# Substitutions in a minibinder against a Flavobacterium tetratricopeptide repeat protein

The target is a tetratricopeptide repeat protein from Flavobacterium.

Target sequence: ASKKIDTKIKHRVLNEFLLFAGKNPQYDADLEKAITMLEADPTVPVAKEVGNFYYNKKQWEKAAKYYEKALATDSNLPLETLILLLQSYTEMKQFEVLSKKAQSLLERYPSQPHFYYYTGLGYNQLRQFKKAKDVLETGIDYVIENPVLEANFYIQLGETFNGLGDMAKKDFFFSKANQLVKEKK

Starting binder: MSEEKEREIREAEEPMRAFRRRNAEIVREVRPNADTEEGRRRLRSLIRFMRDLMGVFERALDRLRQ

Predicted complex (target, then binder):
């Protein structure tokens, strides 16, 4: 308990360091060296924080690398971190890896709609439209009070039915997505 | 020293000063709870961690100023 409190404060300090150092590219080489040194000290786990840093710089490969390191050492990562890992693979267009990782997370979190969404997005990009349909139609039922995610599901379902050749359902789902965006200010 | 170099040093100094200010804020939040030996030990560990990270800025600035 006391070790966790120390770690939280040091993570706060680390996050501020990364924020201020990252604003100035002149520090990039020194920062990479510092990160390597910080990784060598197991008493302060840094992989999630470093992953967030690289994610915010849009360095998706490095972000995914550090998020995977964090996942390997902490099975209880926050949902937000897991989403950023999946989004990193999405940005890298590694859709095979994306769909497999998202699907494995569904085994642990079977009612979490974000993982259905990324699995379906991956299947759509791989042109596996029947698989995308099944996972997206299941996952959308778990969306609660999240119109942004709901609209994203409808966009993916529209793409799915476009790929299946069902133009009526394609238009229906794209229209539903547009309606949700219009109702949101 | 060139005008560009002086600007580069000034730009590098600003993030260091901002980090130093934030560290001072955190120490002020933590210090009242350092009334036991273990609390003091944790405060020293935190300050050392802060100093190690400040060293990154200081070494980079030393190189820029050469």
């Amino acid at each position: 308990a006391s070790k966790k409190i120390d770690t939280k404060i040091k993570h706060r300090v680390l996050n501020e360091f990364l924020l201020f150092a990252g604003k100035n590219p002149q520090y990039d080489a020194d920062l990479e060296k510092a990160i390597t040194m910080l990784e060598a000290d197991p008493t302060v786990p840094v992989a999630k924080e470093v992953g967030n840093f690289y994610y915010n710089k849009k360095q998706w490969e490095k972000a995914a690398k550090y998020y995977e390191k964090a996942l390997a050492t902490d099975s209880n990562l926050p949902l937000e971190t897991l989403i950023l890992l999946l989004q990193s693979y999405t940005e890298m267009k590694q859709f095979e890896v994306l769909s497999k990782k998202a699907q494995s997370l569904l085994e642990r979190y079977p009612s979490q709609p974000h993982f259905y969404y990324y699995t379906g997005l991956g299947y759509n990009q791989l042109r596996q439209f029947k698989k995308a349909k099944d996972v997206l139609e299941t996952g959308i039922d778990y969306v609660i009070e999240n119109p942004v995610l709901e609209a994203n599901f409808y966009i993916q379902l529209g793409e799915t039915f476009n790929g299946l050749g069902d133009m009526a359902k394609k238009d229906f789902f794209f229209s539903k997505a547009n309606q949700l965006v219009k109702e949101k200010k | 020293m060139s005008e560009e170099k002086e600007r580069e040093i000034r730009e590098a100094e600003e993030p260091m000063r901002a980090f130093r200010r934030r560290n001072a804020e955190i120490v002020r939040e933590v210090r009242p709870n350092a009334d036991t030996e273990e609390g003091r030990r944790r405060l020293r560990s935190l300050i050392r961690f802060m100093r190690d990270l400040m060293g990154v800025f200081e070494r980079a600035l030393d190189r820029l100023r050469q």

Binding was never measured, so every structure and outcome here is a computer prediction.

## Round 1: Arg42 to Glu, Phe49 to Lys

What happens when both substitutions enter the starting binder's second helix?

Result: The modelled interaction gets much weaker, with no reliable placement of the binder. In the starting design, Arg42 forms a salt bridge with target Asp6, and Phe49 rests against target Lys10, Val13 and Leu38. Glutamate may repel Asp6, while lysine brings charge to a largely nonpolar patch.

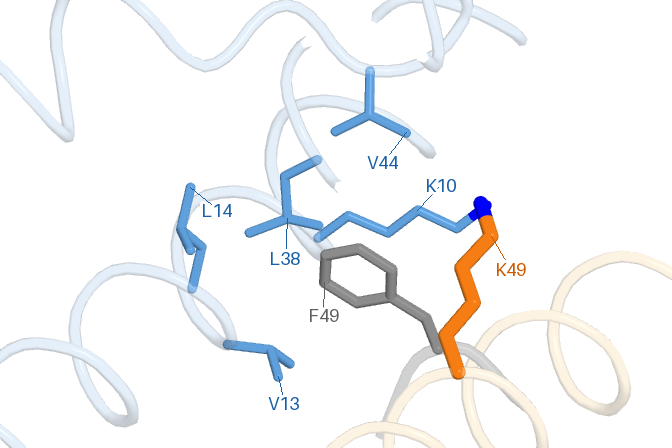
Phe49 to Lys, overlaid on the earlier pose near target Lys10, Val13 and Leu38, with the old side chain gray, the new orange and target residues blue. These views use one predicted model apiece and draw its polar contacts as dashes; the text counts only contacts that most of the models share.

## Round 2: Ile26 to Arg, Arg42 to Met

Can the binder trade one arginine for another elsewhere?

Result: The calculation strongly disfavors the pair and finds no convincing pose. Binder Ile26 ordinarily lies against target Arg12 and Val13, so an arginine there could meet a like charge. Methionine also cannot keep the salt bridge to target Asp6.

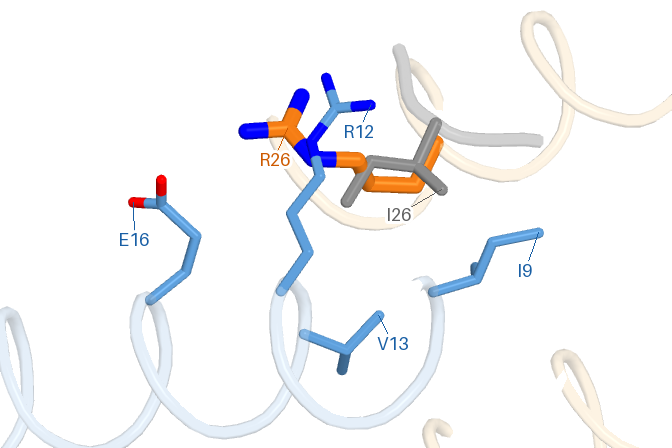
Ile26 to Arg, overlaid on the earlier pose near target Arg12 and Val13.

## Round 3: Glu13 to Lys, Glu29 to Asp

How does the binder's first helix take a charge reversal and a shorter acid?

Result: It comes out far behind in the prediction, and its position becomes uncertain. Binder Glu13 only grazes target Tyr27, but Glu29 forms a salt bridge with target Arg12. Aspartate may fall short of that partner, though neither substitution is tested alone.

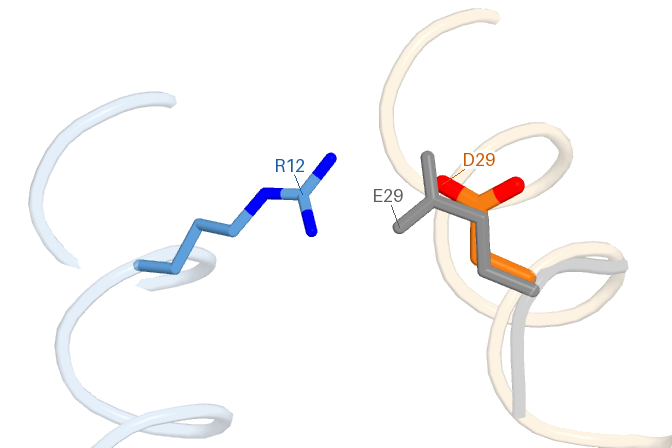
Glu29 to Asp, overlaid on the earlier pose near target Arg12.

## Round 4: Asn23 to Thr, Leu61 to Lys

What follows from changing a residue in each binder helix?

Result: The modelled interaction is far weaker, and no dependable pose emerges. Binder Asn23 just brushes target Val13, as Leu61 does target Tyr27. Such faint contacts do not explain the loss.

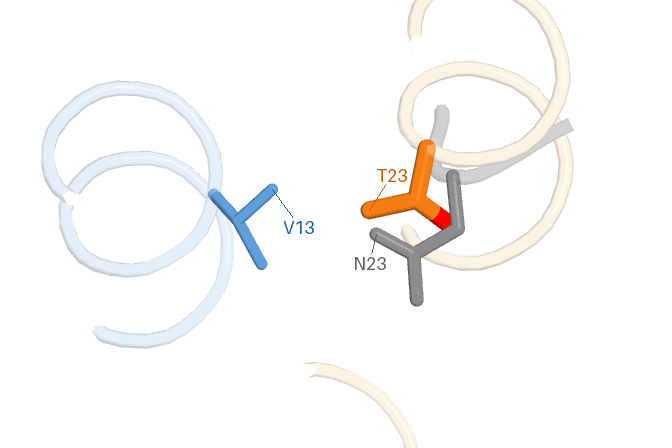
Asn23 to Thr near target Val13.

## Round 5: Ala12 to Thr, Pro15 to Asp

What do these polar side chains do in the binder's first helix?

Result: The pair comes out ahead in the prediction and is carried forward as the running best. Binder Thr12 stays against target Tyr27, exchanging alanine's backbone hydrogen bond to that residue for a bond to target Gln26. Asp15 keeps proline's contact with target Phe20 and adds hydrogen bonds to target Asn24 and Tyr27. Binder Glu8 and Glu11 also bond to Gln26. This network plausibly explains the gain, since the target's amides and tyrosine hydroxyl suit polar partners.

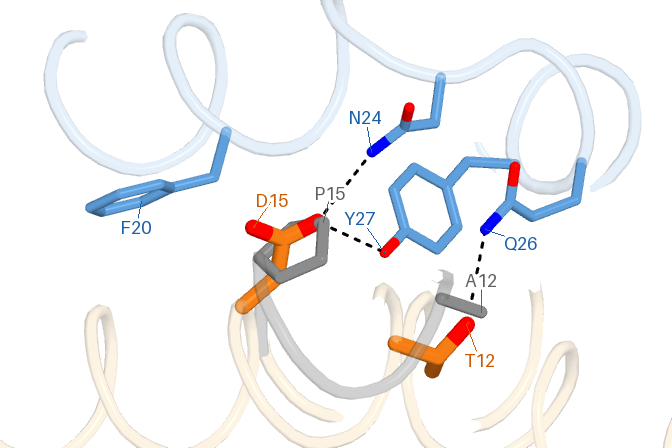
Pro15 to Asp and Ala12 to Thr near target Phe20, Asn24, Gln26 and Tyr27.

## Round 6: Glu11 to Lys, Asn23 to Leu

How does the running best respond to this lysine and leucine?

Result: The modelled interaction gets much weaker. Binder Lys11 bonds to the backbone of target Lys23, whereas glutamate bonds to target Gln26. Leu23 sits more fully against target Val13, but binder Phe19 loses Val13 and Glu8 loses Gln26. The new contacts apparently fail to repay those lost.

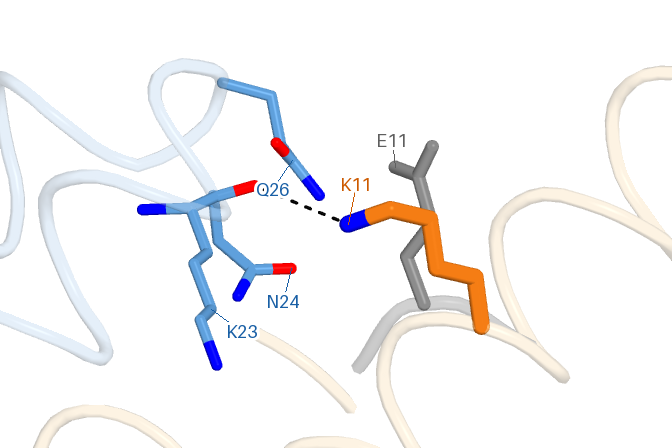
Glu11 to Lys near target Lys23, Asn24 and Gln26.

## Round 7: Asp15 to Tyr, Arg42 to Gln

What if two charged binder residues become neutral?

Result: This variant is heavily disfavored by the calculation, which cannot place it reliably. Bulky tyrosine may not reproduce aspartate's hydrogen bonds to target Asn24 and Tyr27, and glutamine removes a positive charge beside target Asp6.

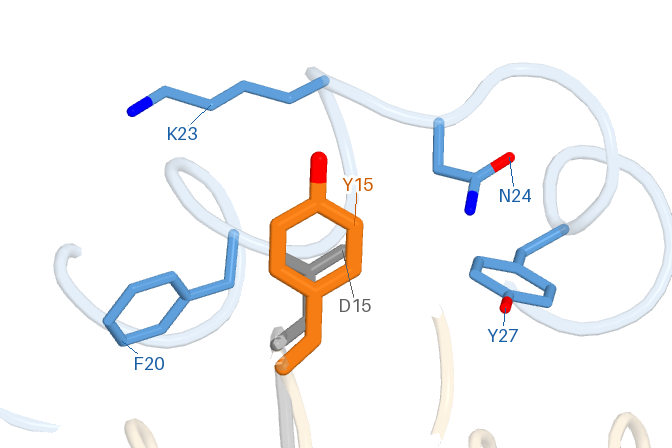
Asp15 to Tyr near target Phe20, Asn24 and Tyr27.

## Round 8: Arg22 to Lys, Asp52 to Ile

How does the binder fare with a different base and a new hydrophobic residue?

Result: The modelled interaction gets stronger, and both substitutions join the running best. Binder Asp52 has no consistent partner, whereas Ile52 nestles against target Ala34, Met37 and Leu38. Nearby, binder Phe49 gains target Val46, and Leu53 gains target Val13 and Leu14. Lys22 gives up arginine's salt bridge to target Glu16 and its contact with target Phe20. Wider nonpolar coverage is therefore the likelier cause, although the substitutions are not separated.

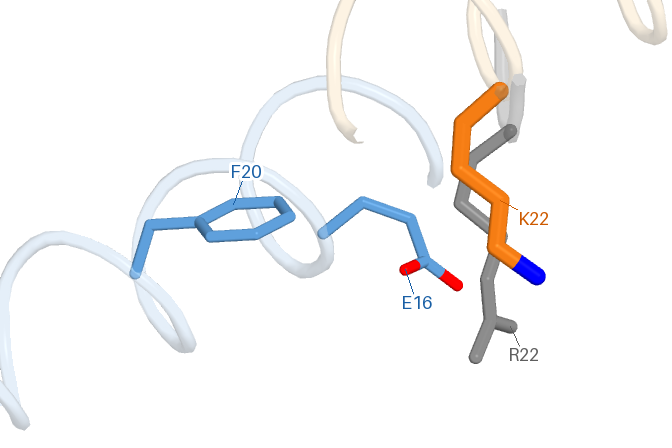
Arg22 to Lys near target Glu16 and Phe20.

## Round 9: Ala18 to Asp, Ile52 to Arg

What comes of charging two nonpolar binder positions?

Result: The variant falls behind the running best in the prediction. Binder Asp18 touches target Phe20, as alanine does. Arg52, however, leaves target Ala34 and Met37 and only skims target Leu38 and Asp41. Uncovering that hydrophobic patch probably contributes.

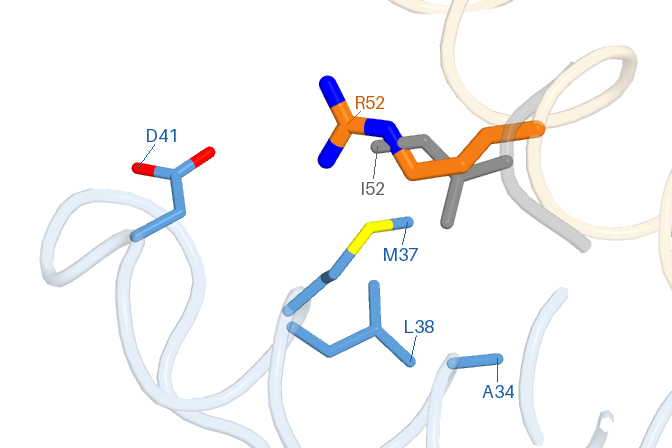
Ile52 to Arg near target Ala34, Met37, Leu38 and Asp41.

## Round 10: Leu46 to Lys, Ile52 to Leu

How do these replacements in the binder's second helix compare?

Result: The calculation disfavors them by a wide margin. Binder Lys46 keeps leucine's contact with target Ile9 and adds a salt bridge to target Asp6. Leu52 holds target Met37 and Leu38 but loses Ala34, and binder Phe49 loses target Val46. Poorer nonpolar fit may outweigh the salt bridge, though the contacts hardly explain so large a drop.

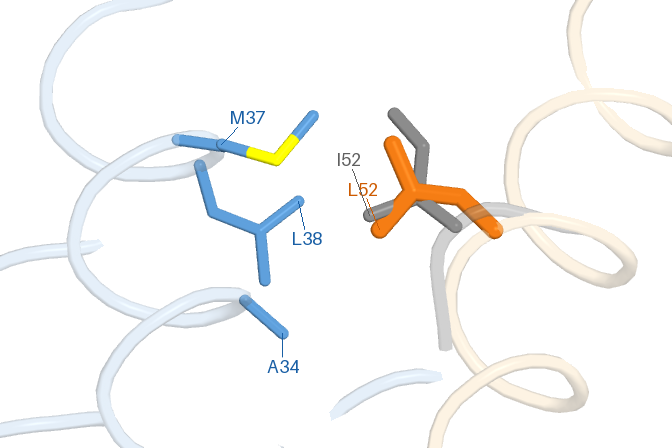
Ile52 to Leu near target Ala34, Met37 and Leu38.

## Round 11: Glu11 to Tyr, Ala60 to Asn

What do larger side chains do at these binder positions?

Result: The modelled interaction weakens sharply, leaving no trustworthy pose. In the running best, Glu11 lightly touches target Asn24, Gln26 and Tyr27, while Ala60 sits against Tyr27. Either replacement could crowd this region.

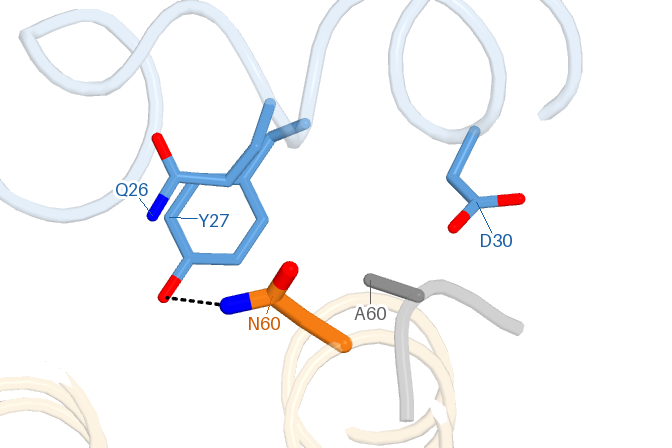
Ala60 to Asn near target Gln26, Tyr27 and Asp30.

## Round 12: Phe49 to Trp, Arg59 to Glu

What happens with a bigger ring and a reversed charge on the binder?

Result: The prediction is essentially level, so the running best stands. Binder Trp49 keeps most of phenylalanine's contacts, swaps target Leu14 for Val44, and hydrogen-bonds to the backbone of target Lys10. Glu59 replaces a salt bridge to target Asp30 with a like-charge pairing, but ends arginine's close approach to target Lys33. Gains and losses may cancel.

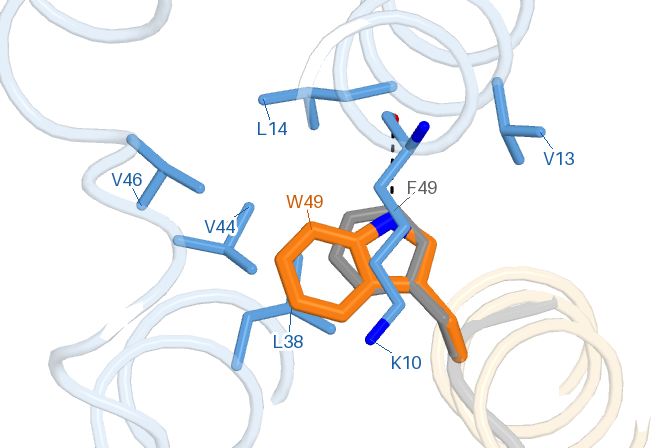
Phe49 to Trp near target Lys10, Val13, Leu14, Leu38, Val44 and Val46.

## Round 13: Arg42 to Lys, Leu53 to Lys

How does the binder's second helix handle two lysines?

Result: It comes out far behind in the prediction, without a credible pose. Binder Leu53 lies among target Val13, Leu14, Phe17 and Leu38, where burying a charge should be costly. Lys42 preserves the positive charge that pairs with target Asp6, making it the less likely cause.

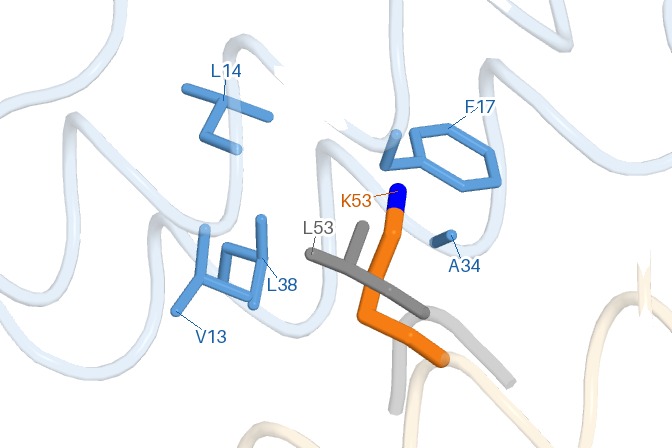
Leu53 to Lys, overlaid on the earlier pose near target Val13, Leu14, Phe17 and Leu38.

## Round 14: Ile26 to Ser, Glu38 to Asp

What is the effect of shortening these binder side chains?

Result: The modelled interaction is about unchanged, and neither substitution is kept. Binder Ser26 hydrogen-bonds to target Arg12, perhaps offsetting the loss of isoleucine's contact with target Val13. Neither acid at binder position 38 steadily touches the target.

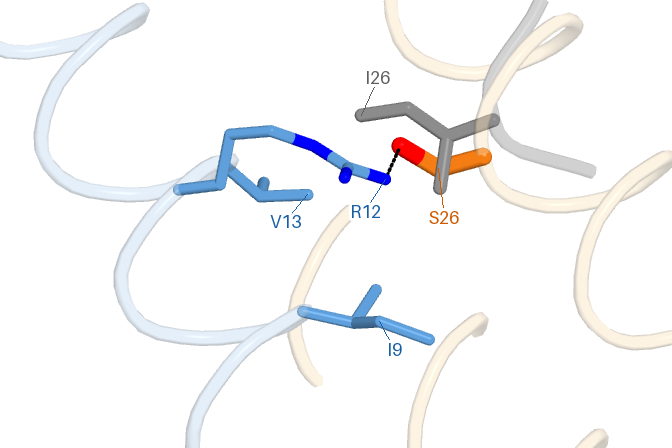
Ile26 to Ser near target Arg12 and Val13.

## Round 15: Asp15 to Met, Phe49 to Leu

How does the binder do with aliphatic side chains at both sites?

Result: The calculation disfavors the pair. Binder Met15 still touches target Phe20 and Tyr27 but lacks aspartate's hydrogen bonds. The smaller Leu49 reaches target Val44 but loses Leu14 and Val46, and binder Arg42 loses its salt bridge. Both substitutions could contribute.

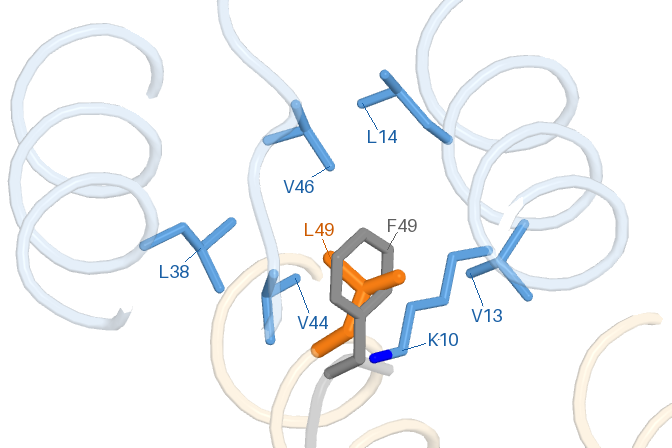
Phe49 to Leu near target Val13, Leu14, Leu38, Val44 and Val46.

## The overall best design

The round 8 design comes out far ahead of the start in the prediction, with a confidently modelled interface. It carries Ala12 to Thr, Pro15 to Asp, Arg22 to Lys and Asp52 to Ile.

Final binder: MSEEKEREIRETEEDMRAFRRKNAEIVREVRPNADTEEGRRRLRSLIRFMRILMGVFERALDRLRQ

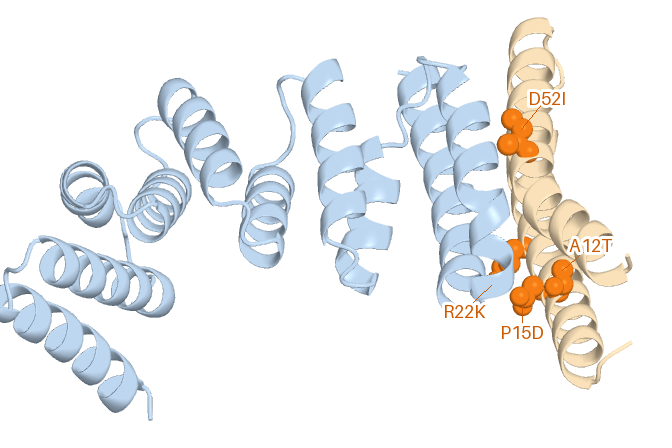
The final complex, with the target pale blue, the binder pale orange and substituted side chains as orange spheres.

## What does this target want from a binder?

Because substitutions come in pairs, these preferences are inferences. The predictions favor hydrophobic cover over target Val13, Leu14, Phe17, Phe20, Ala34, Met37 and Leu38, supplied by binder Phe19, Phe49, Ile52, Leu53 and Phe57. A large aromatic seems to suit position 49, and isoleucine position 52.

Beside target Asn24, Gln26 and Tyr27, they favor compact hydrogen-bonding residues, as in binder Thr12 and Asp15. Salt bridges border the modelled interface: binder Glu29 with target Arg12, binder Arg42 with target Asp6, and binder Arg59 and Arg63 with target Asp30. Every variant replacing Arg42 falls far behind, though Arg59 appears more negotiable.

The predictions argue against charge at binder positions 46, 49, 52 and 53, arginine at 26, and larger side chains at 15 and 60.